# Designing a Nanobody Against a Hydrogenase Formation Chaperone

E29 stands out at this site: it is an acidic residue on a strand, in a patch made mostly of greasy side chains. Around it on the target lie L31, L32, L45, L50 and I52, the N-terminal stretch M1 to A4, and a helical face with I63 and M66. The target is a bacterial chaperone of the HypC/HybG/HupF family, which helps assemble hydrogenase enzymes. The binder is a nanobody, which reaches the target through three loops, CDR1, CDR2 and CDR3. Both chains are numbered sequentially from their first residue.

Target sequence: MCLAVPCKVIEIEGRHALVEGAGHRRQVETLLLKNKDVRVGDYLLVHEELAITILPTDEALRILKMIESLSELPGVH

Starting binder sequence: EVQLQASGGGLVQAGGSLRLSCAASGSIYRVLSWAWYRQSPGKERELVAKSVGDRITYADSVKGRFTISNDAAKNTVDLQMNSLKPEDTAVYYCNALVLPRSGVVFVVEHVWGQGTQVTVSS

Backbone model:
């Protein structure tokens, strides 16, 4: 099981977007977004190198807070 | 819980055709990718065809003979197998990368169907 994580769009080029999440920049493919317009500053839900959908900013930030909270649970190595 | 149900296998003469189908059931937000794998006795499982959005990949051994297609509304994937050869004899498995409908965070899962036997006779 892996989490899909919100990442912020930094740059867009062709079929790819450069995104930033968890302190890294990486390139993701946008083929699953269909015909949606992606803009710099949008948040994408990302799994590995695939962008799944565009998230509203408030939802993305809420998800990121939840993910951060999971990493702080007692007993997690 | 997401489950995959595969069907359509059987026995066919060389040169014949078969169509495999695989249906996903359960609480699904989105299927991110579909794949068909096969495994012959004494060999490792190999990718046959994979679909991610409009990107389709085939194993070299099946290009031009097999066609993968999916129906997003029904959450199904098919594999149309034409010009079958004895070398295509194997157990075929469908696989999907799914995003279940879930709570606050999004968890991605690989799900496997049961195998279906395809036997191609000379």
């Amino acid at each position: 099981m892996c989490l899909a994580v919100p990442c912020k769009v930094i740059e867009i080029e062709g079929r790819h977007a450069l995104v930033e999440g968890a302190g890294h920049r990486r390139q993701v493919e946008t083929l699953l977004l269909k015909n949606k317009d992606v803009r710099v500053g949008d948040y994408l839900l990302v799994h590995e190198e695939l962008a799944i959908t565009i998230l509203p900013t408030d939802e993305a930030l809420r998800i990121l807070k939840m993910i951060e909270s999971l990493s702080e649970l007692p007993g997690v190595h | 819980e997401v489950q995959l149900q595969a069907s359509g296998g059987g026995l066919v003469q060389a040169g014949g055709s078969l169509r495999l189908s695989c249906a996903a059931s359960g609480s699904i937000y989105r299927v991110l990718s579909w794949a068909w794998y096969r495994q012959s006795p004494g060999k490792e499982r190999e990718l046959v065809a994979k679909s991610v959005g409009d990107r389709i990949t085939y194993a070299d051994s099946v290009k031009g003979r097999f066609t993968i297609s999916n129906d997003a509304a029904k959450n199904t994937v098919d594999l149309q197998m034409n010009s079958l050869k004895p070398e295509d004899t194997a157990v075929y498995y469908c696989n999907a990368l799914v995003l279940p409908r879930s709570g606050v965070v999004f968890v991605v899962e690989h799900v496997w169907g049961q195998g279906t036997q395809v036997t191609v006779s000379s």

In the starting model, CDR1 and CDR2 cover the strand residues, while CDR3 runs along the N-terminus and reaches the helices. Each round changes the current lead, and a mutation is carried forward only if it is predicted to improve on that lead. All structures and outcomes here are computed by a model, not measured, so whether any of these designs really binds is unknown.

## 1. V52->I

The V52->I variant of the binder is predicted to engage the target as strongly as the current lead does, so the lead stays as it is. Position 52 is in CDR2, where the binder's valine rests against the target's L50. Isoleucine keeps that contact and adds L31 and L32. The swap trades one greasy side chain for a slightly larger one, and the extra reach probably adds too little to register.

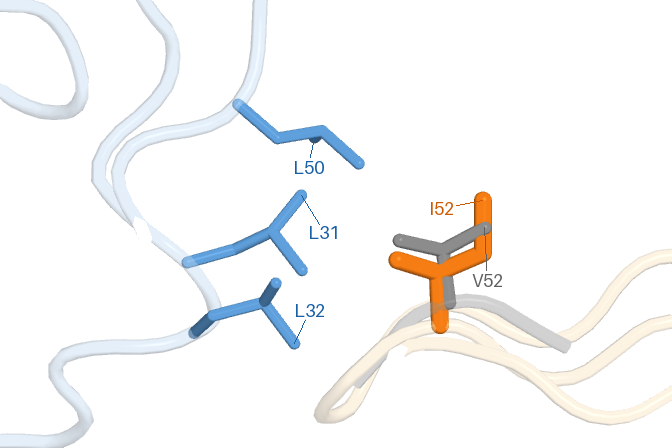
Close-up of V52->I near target residues L31, L32 and L50, with the old side chain in gray, the new one in orange and the target's residues in blue. Dashes in these pictures mark polar contacts in a single prediction; only those that persist from model to model count as bonds in the text.

## 2. R55->H

When R55->H is introduced, the modelled complex with the target is no different, and the mutation is not kept. R55, in CDR2, forms a salt bridge with the target's E29, lies against L31, and sits close to R15, which carries the same charge. Histidine keeps only the L31 contact. Nearby, binder residue R30 lets go of L32, while V52 reaches L32 and L97 reaches H47. Perhaps the attraction to E29 and the repulsion from R15 roughly cancel, so losing both costs little.

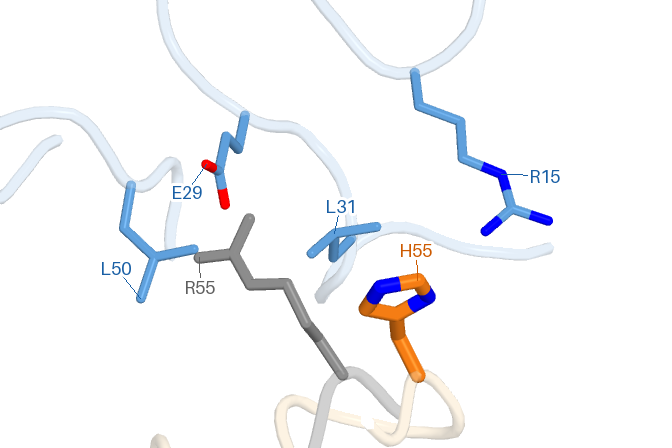
Close-up of R55->H, with target residues R15, E29, L31 and L50.

## 3. R55->K

With R55->K, the binder likely ranks alongside the current lead, which again stays unchanged. Lysine keeps the positive charge, yet in the model it no longer pairs with the target's E29 or crowds R15; only the contact with L31 survives. This fits the same tentative reading as the histidine result: the pull and the push at this position may offset each other.

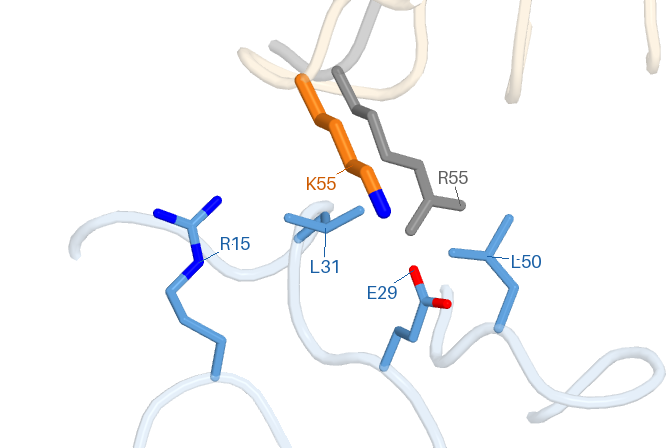
Close-up of R55->K, with target residues R15, E29, L31 and L50.

## 4. F106->Y and V107->F

Within the binder, the paired F106->Y and V107->F change is predicted to increase affinity for the target, and the pair becomes part of the current lead. Both residues are in CDR3. F106 starts with a backbone hydrogen bond to the target's A4 and greasy contacts with L45 and I63. Tyrosine keeps all of these, touches L55 and adds a hydrogen bond to E59. At 107, valine meets only M1, while phenylalanine covers M1 and L3. A polar group facing E59 and a larger greasy surface at the N-terminus could each help, but the two arrive together, so the gain can't be divided between them.

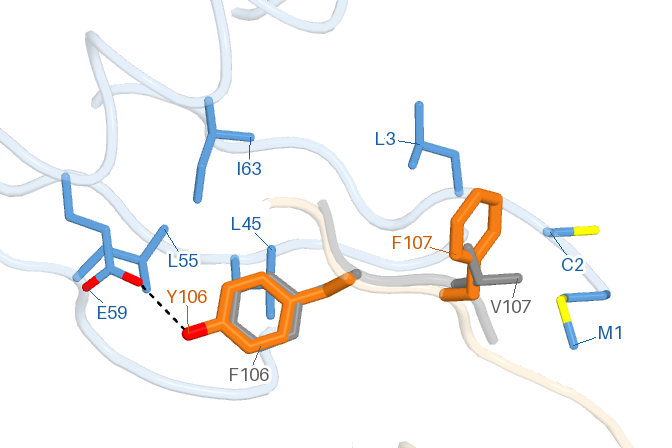
Close-up of F106->Y and V107->F, with target residues M1, C2, L3, L45, L55, E59 and I63.

## 5. L97->R

Per the model, L97->R probably leaves recognition of the target intact, and the lead keeps its leucine. L97, in CDR3, leans on the target's H47. Arginine instead forms salt bridges with E48 and E49 and lies along L50, and the binder's H110 gains a hydrogen bond to E48. In exchange, Y106 loses its contact with L55. The new charge pairs may simply balance the greasy contacts given up.

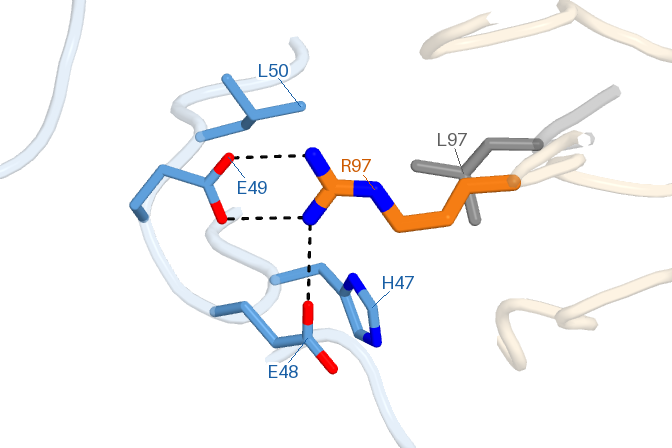
Close-up of L97->R, with target residues H47, E48, E49 and L50.

## 6. L32->R

The L32->R variant of the binder is predicted to engage the target less strongly than the current lead does, so it is dropped. The binder's L32, in CDR1, sits against the target's own L32 and I52. Arginine still touches both and adds hydrogen bonds to their backbones, but R30 loses its hydrogen bonds to those same two residues, and E109 comes away from M1. A new salt bridge between the binder's D54 and the target's K34 does not rescue the design. Placing a charge among greasy neighbors is a likely cost.

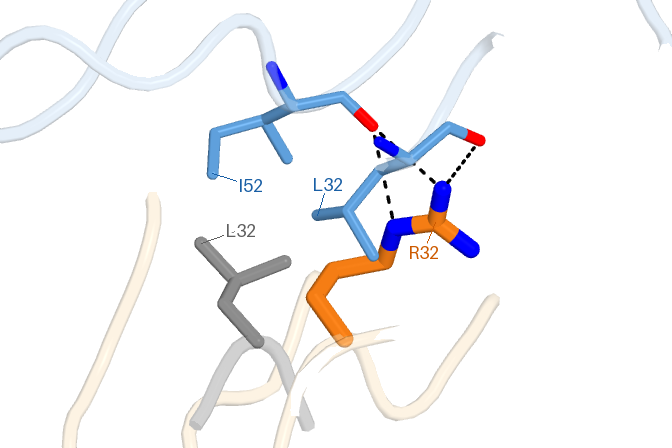
Close-up of L32->R, with target residues L32 and I52.

## 7. Y106->M

When Y106->M is introduced, the complex with the target is predicted to be weaker, and tyrosine stays in the lead. Methionine keeps the backbone hydrogen bond to the target's A4 and finds greasy company in L3, I63, M66, I67 and L70. It gives up L45, L55 and the hydrogen bond to E59, and the neighboring V105 loses its contacts with L3 and M66. Methionine has no polar group to offer E59, which may be why its many greasy contacts fall short.

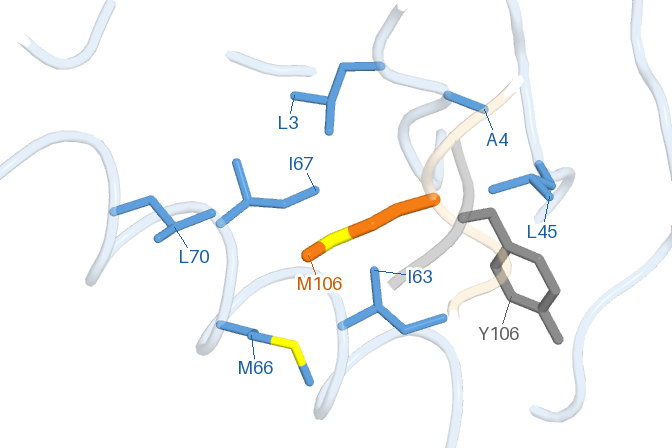
Close-up of Y106->M, with target residues L3, A4, L45, I63, M66, I67 and L70.

## 8. V105->L

With V105->L, the binder likely ranks above the current lead, and leucine is carried forward. This CDR3 residue touches the target's L3 and M66 both before and after, so the list of contacts doesn't explain the gain. One inference is that leucine, being larger than valine, fills the same greasy surroundings more fully.

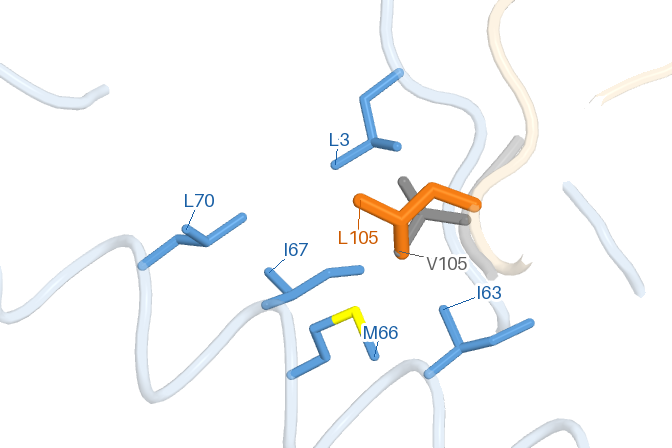
Close-up of V105->L, with target residues L3, I63, M66, I67 and L70.

## 9. V31->I

Within the binder, the V31->I change is not predicted to alter affinity for the target, and the lead is unchanged. V31 is in CDR1, but neither valine nor isoleucine holds a steady contact with the target. A small change in size at a position that doesn't touch the target would be expected to matter little.

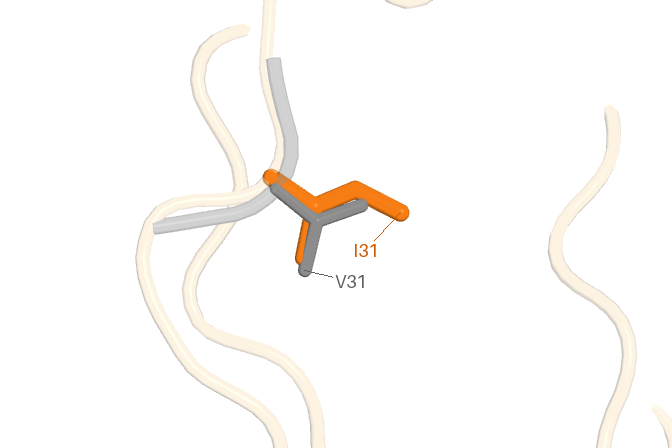
Close-up of V31->I, with no target residue close enough to be drawn.

## 10. V104->G

Per the model, V104->G probably impairs recognition of the target, and by a large margin; valine stays. V104, in CDR3, rests on the target's M66, and glycine has no side chain to replace that contact. The damage spreads: L105 loses L3 and M66, and E109 loses M1. New contacts from L97 to H47, and from F107 and V108 to C2, don't make up for it. Glycine also tends to make a loop more flexible, which may be why the neighbors lose their places.

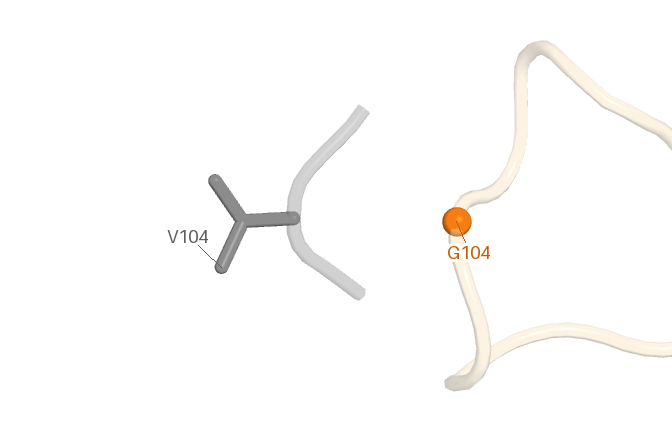
Close-up of V104->G, with the old binder laid onto the new pose and no target residue close enough to be drawn.

## 11. R101->L

The R101->L variant of the binder is predicted to engage the target as strongly as the current lead does, and arginine is retained. In this lead, R101 is a CDR3 residue without a steady contact to the target, and leucine finds none either. With nothing gained or lost at the interface, an even result is unsurprising.

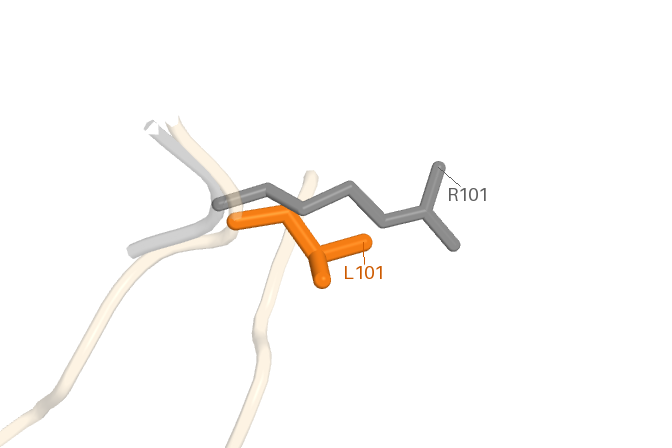
Close-up of R101->L, with no target residue close enough to be drawn.

## 12. P100->L

When P100->L is introduced, the complex with the target is predicted to be tighter, and leucine joins the current lead. P100, in CDR3, has no steady contact, and L100 only grazes the target's M1. The larger changes are next door: L99 settles against I52 and R101 forms a salt bridge with E59, although Y106 loses L55. Proline is unusually rigid, so removing it may let the loop adjust and bring its neighbors into place.

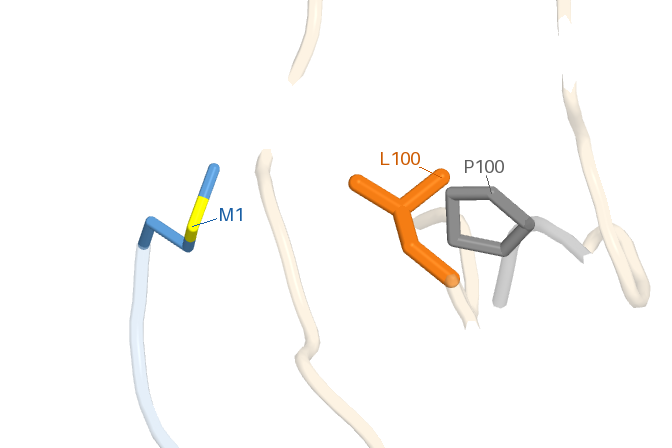
Close-up of P100->L, with target residue M1.

## 13. L100->V

With L100->V, the binder likely ranks alongside the current lead, which keeps its leucine. Valine loses the faint touch on the target's M1, while F107 picks up C2. The even result suggests that leucine's own side chain matters little here, which agrees with the idea that losing proline is what helps.

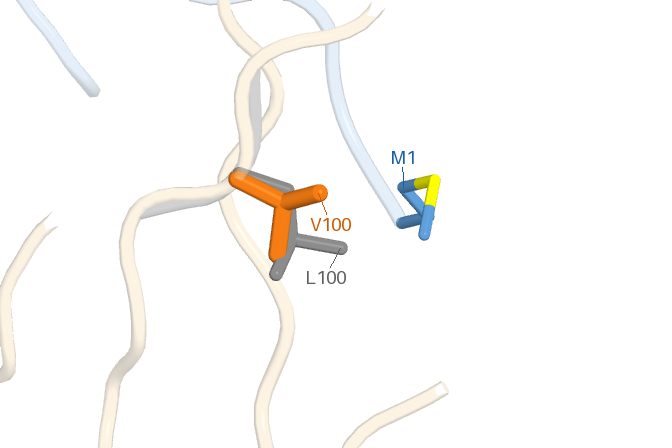
Close-up of L100->V, with target residue M1.

## 14. V52->I, in the newer lead

Within the binder, the V52->I change is again not predicted to alter affinity for the target, and valine remains. In this lead V52 already meets the target's L31, L32 and L50, and isoleucine meets the same three. R55 gives up its contact with L31. As before, the slight increase in greasy bulk appears to bring no real advantage.

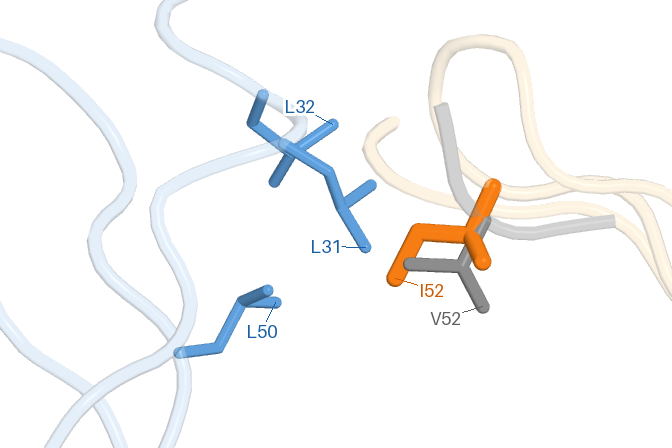
Close-up of V52->I in the newer lead, with target residues L31, L32 and L50.

## 15. R30->Q

Per the model, R30->Q probably leaves recognition of the target intact, so the lead is unchanged. The side chain of R30, in CDR1, makes hydrogen bonds to the backbone of the target's L32 and I52. Glutamine loses both and only brushes I52. Meanwhile the binder's D54 forms a salt bridge with K34, which may compensate.

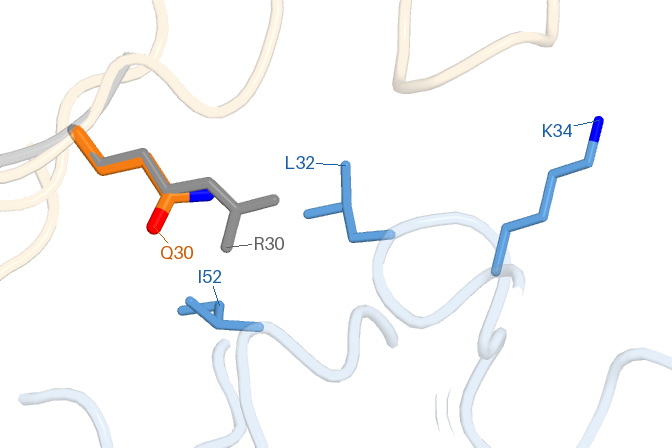
Close-up of R30->Q, with target residues L32, K34 and I52.

## 16. G53->S and Y106->A

The variant of the binder carrying both G53->S and Y106->A is predicted to engage the target far less strongly than the current lead does, and it is set aside. In CDR2, S53 sits more firmly against the target's L31 and L32 than glycine did. In CDR3, A106 keeps the backbone hydrogen bond to A4 but loses L45, I63 and the hydrogen bond to E59. R30 also loses its hydrogen bond to L32. The missing tyrosine side chain is a natural suspect, since methionine there also did worse, but this pair alone can't assign the blame.

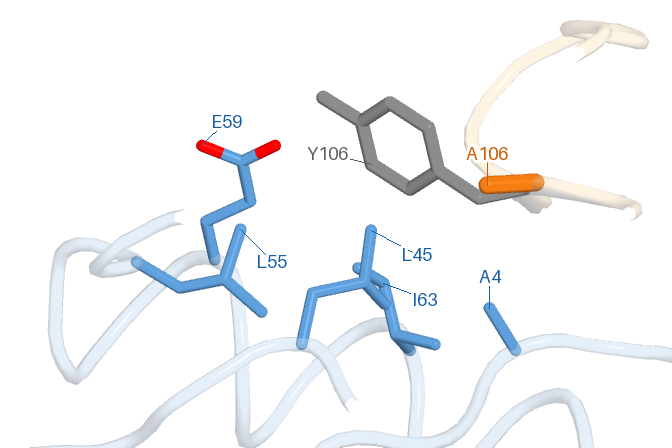
Close-up of Y106->A, with target residues A4, L45, L55, E59 and I63.

## The best design

The overall best is the lead that emerged from round 12. It differs from the start by P100->L, V105->L, F106->Y and V107->F, all in CDR3, and is predicted to bind far better than the starting design.

Best binder sequence: EVQLQASGGGLVQAGGSLRLSCAASGSIYRVLSWAWYRQSPGKERELVAKSVGDRITYADSVKGRFTISNDAAKNTVDLQMNSLKPEDTAVYYCNALVLLRSGVLYFVEHVWGQGTQVTVSS

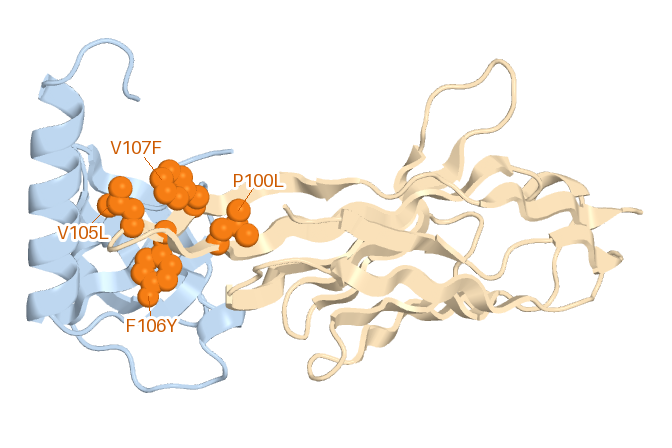
The whole final complex, with the target in pale blue, the binder in pale orange, and the side chains that differ from the start as orange spheres.

## What this target wants from a binder

The predictions favor a CDR3 that lays greasy side chains along the target's N-terminus and helices. Position 104 needs a real side chain such as valine, not glycine. Position 105 favors leucine over valine, near L3 and M66. Position 106 favors tyrosine, which combines greasy contacts with a hydrogen bond to E59; methionine does worse, and alanine fails in a pair. Phenylalanine at 107 covers M1 and L3, though its benefit was only seen together with tyrosine.

At position 100, either leucine or valine serves, and proline is best avoided. In CDR1, position 32 should stay greasy, since arginine does worse there.

Other positions look tolerant. Valine and isoleucine are equivalent at 52, and arginine can be replaced at 55 or 30 without a predicted loss, despite its polar contacts. R101 was replaceable before it paired with E59, but it was not tested afterwards. The broader lesson is to count what a mutation does to its neighbors as well as its own contacts: new hydrogen bonds or salt bridges don't guarantee a better prediction.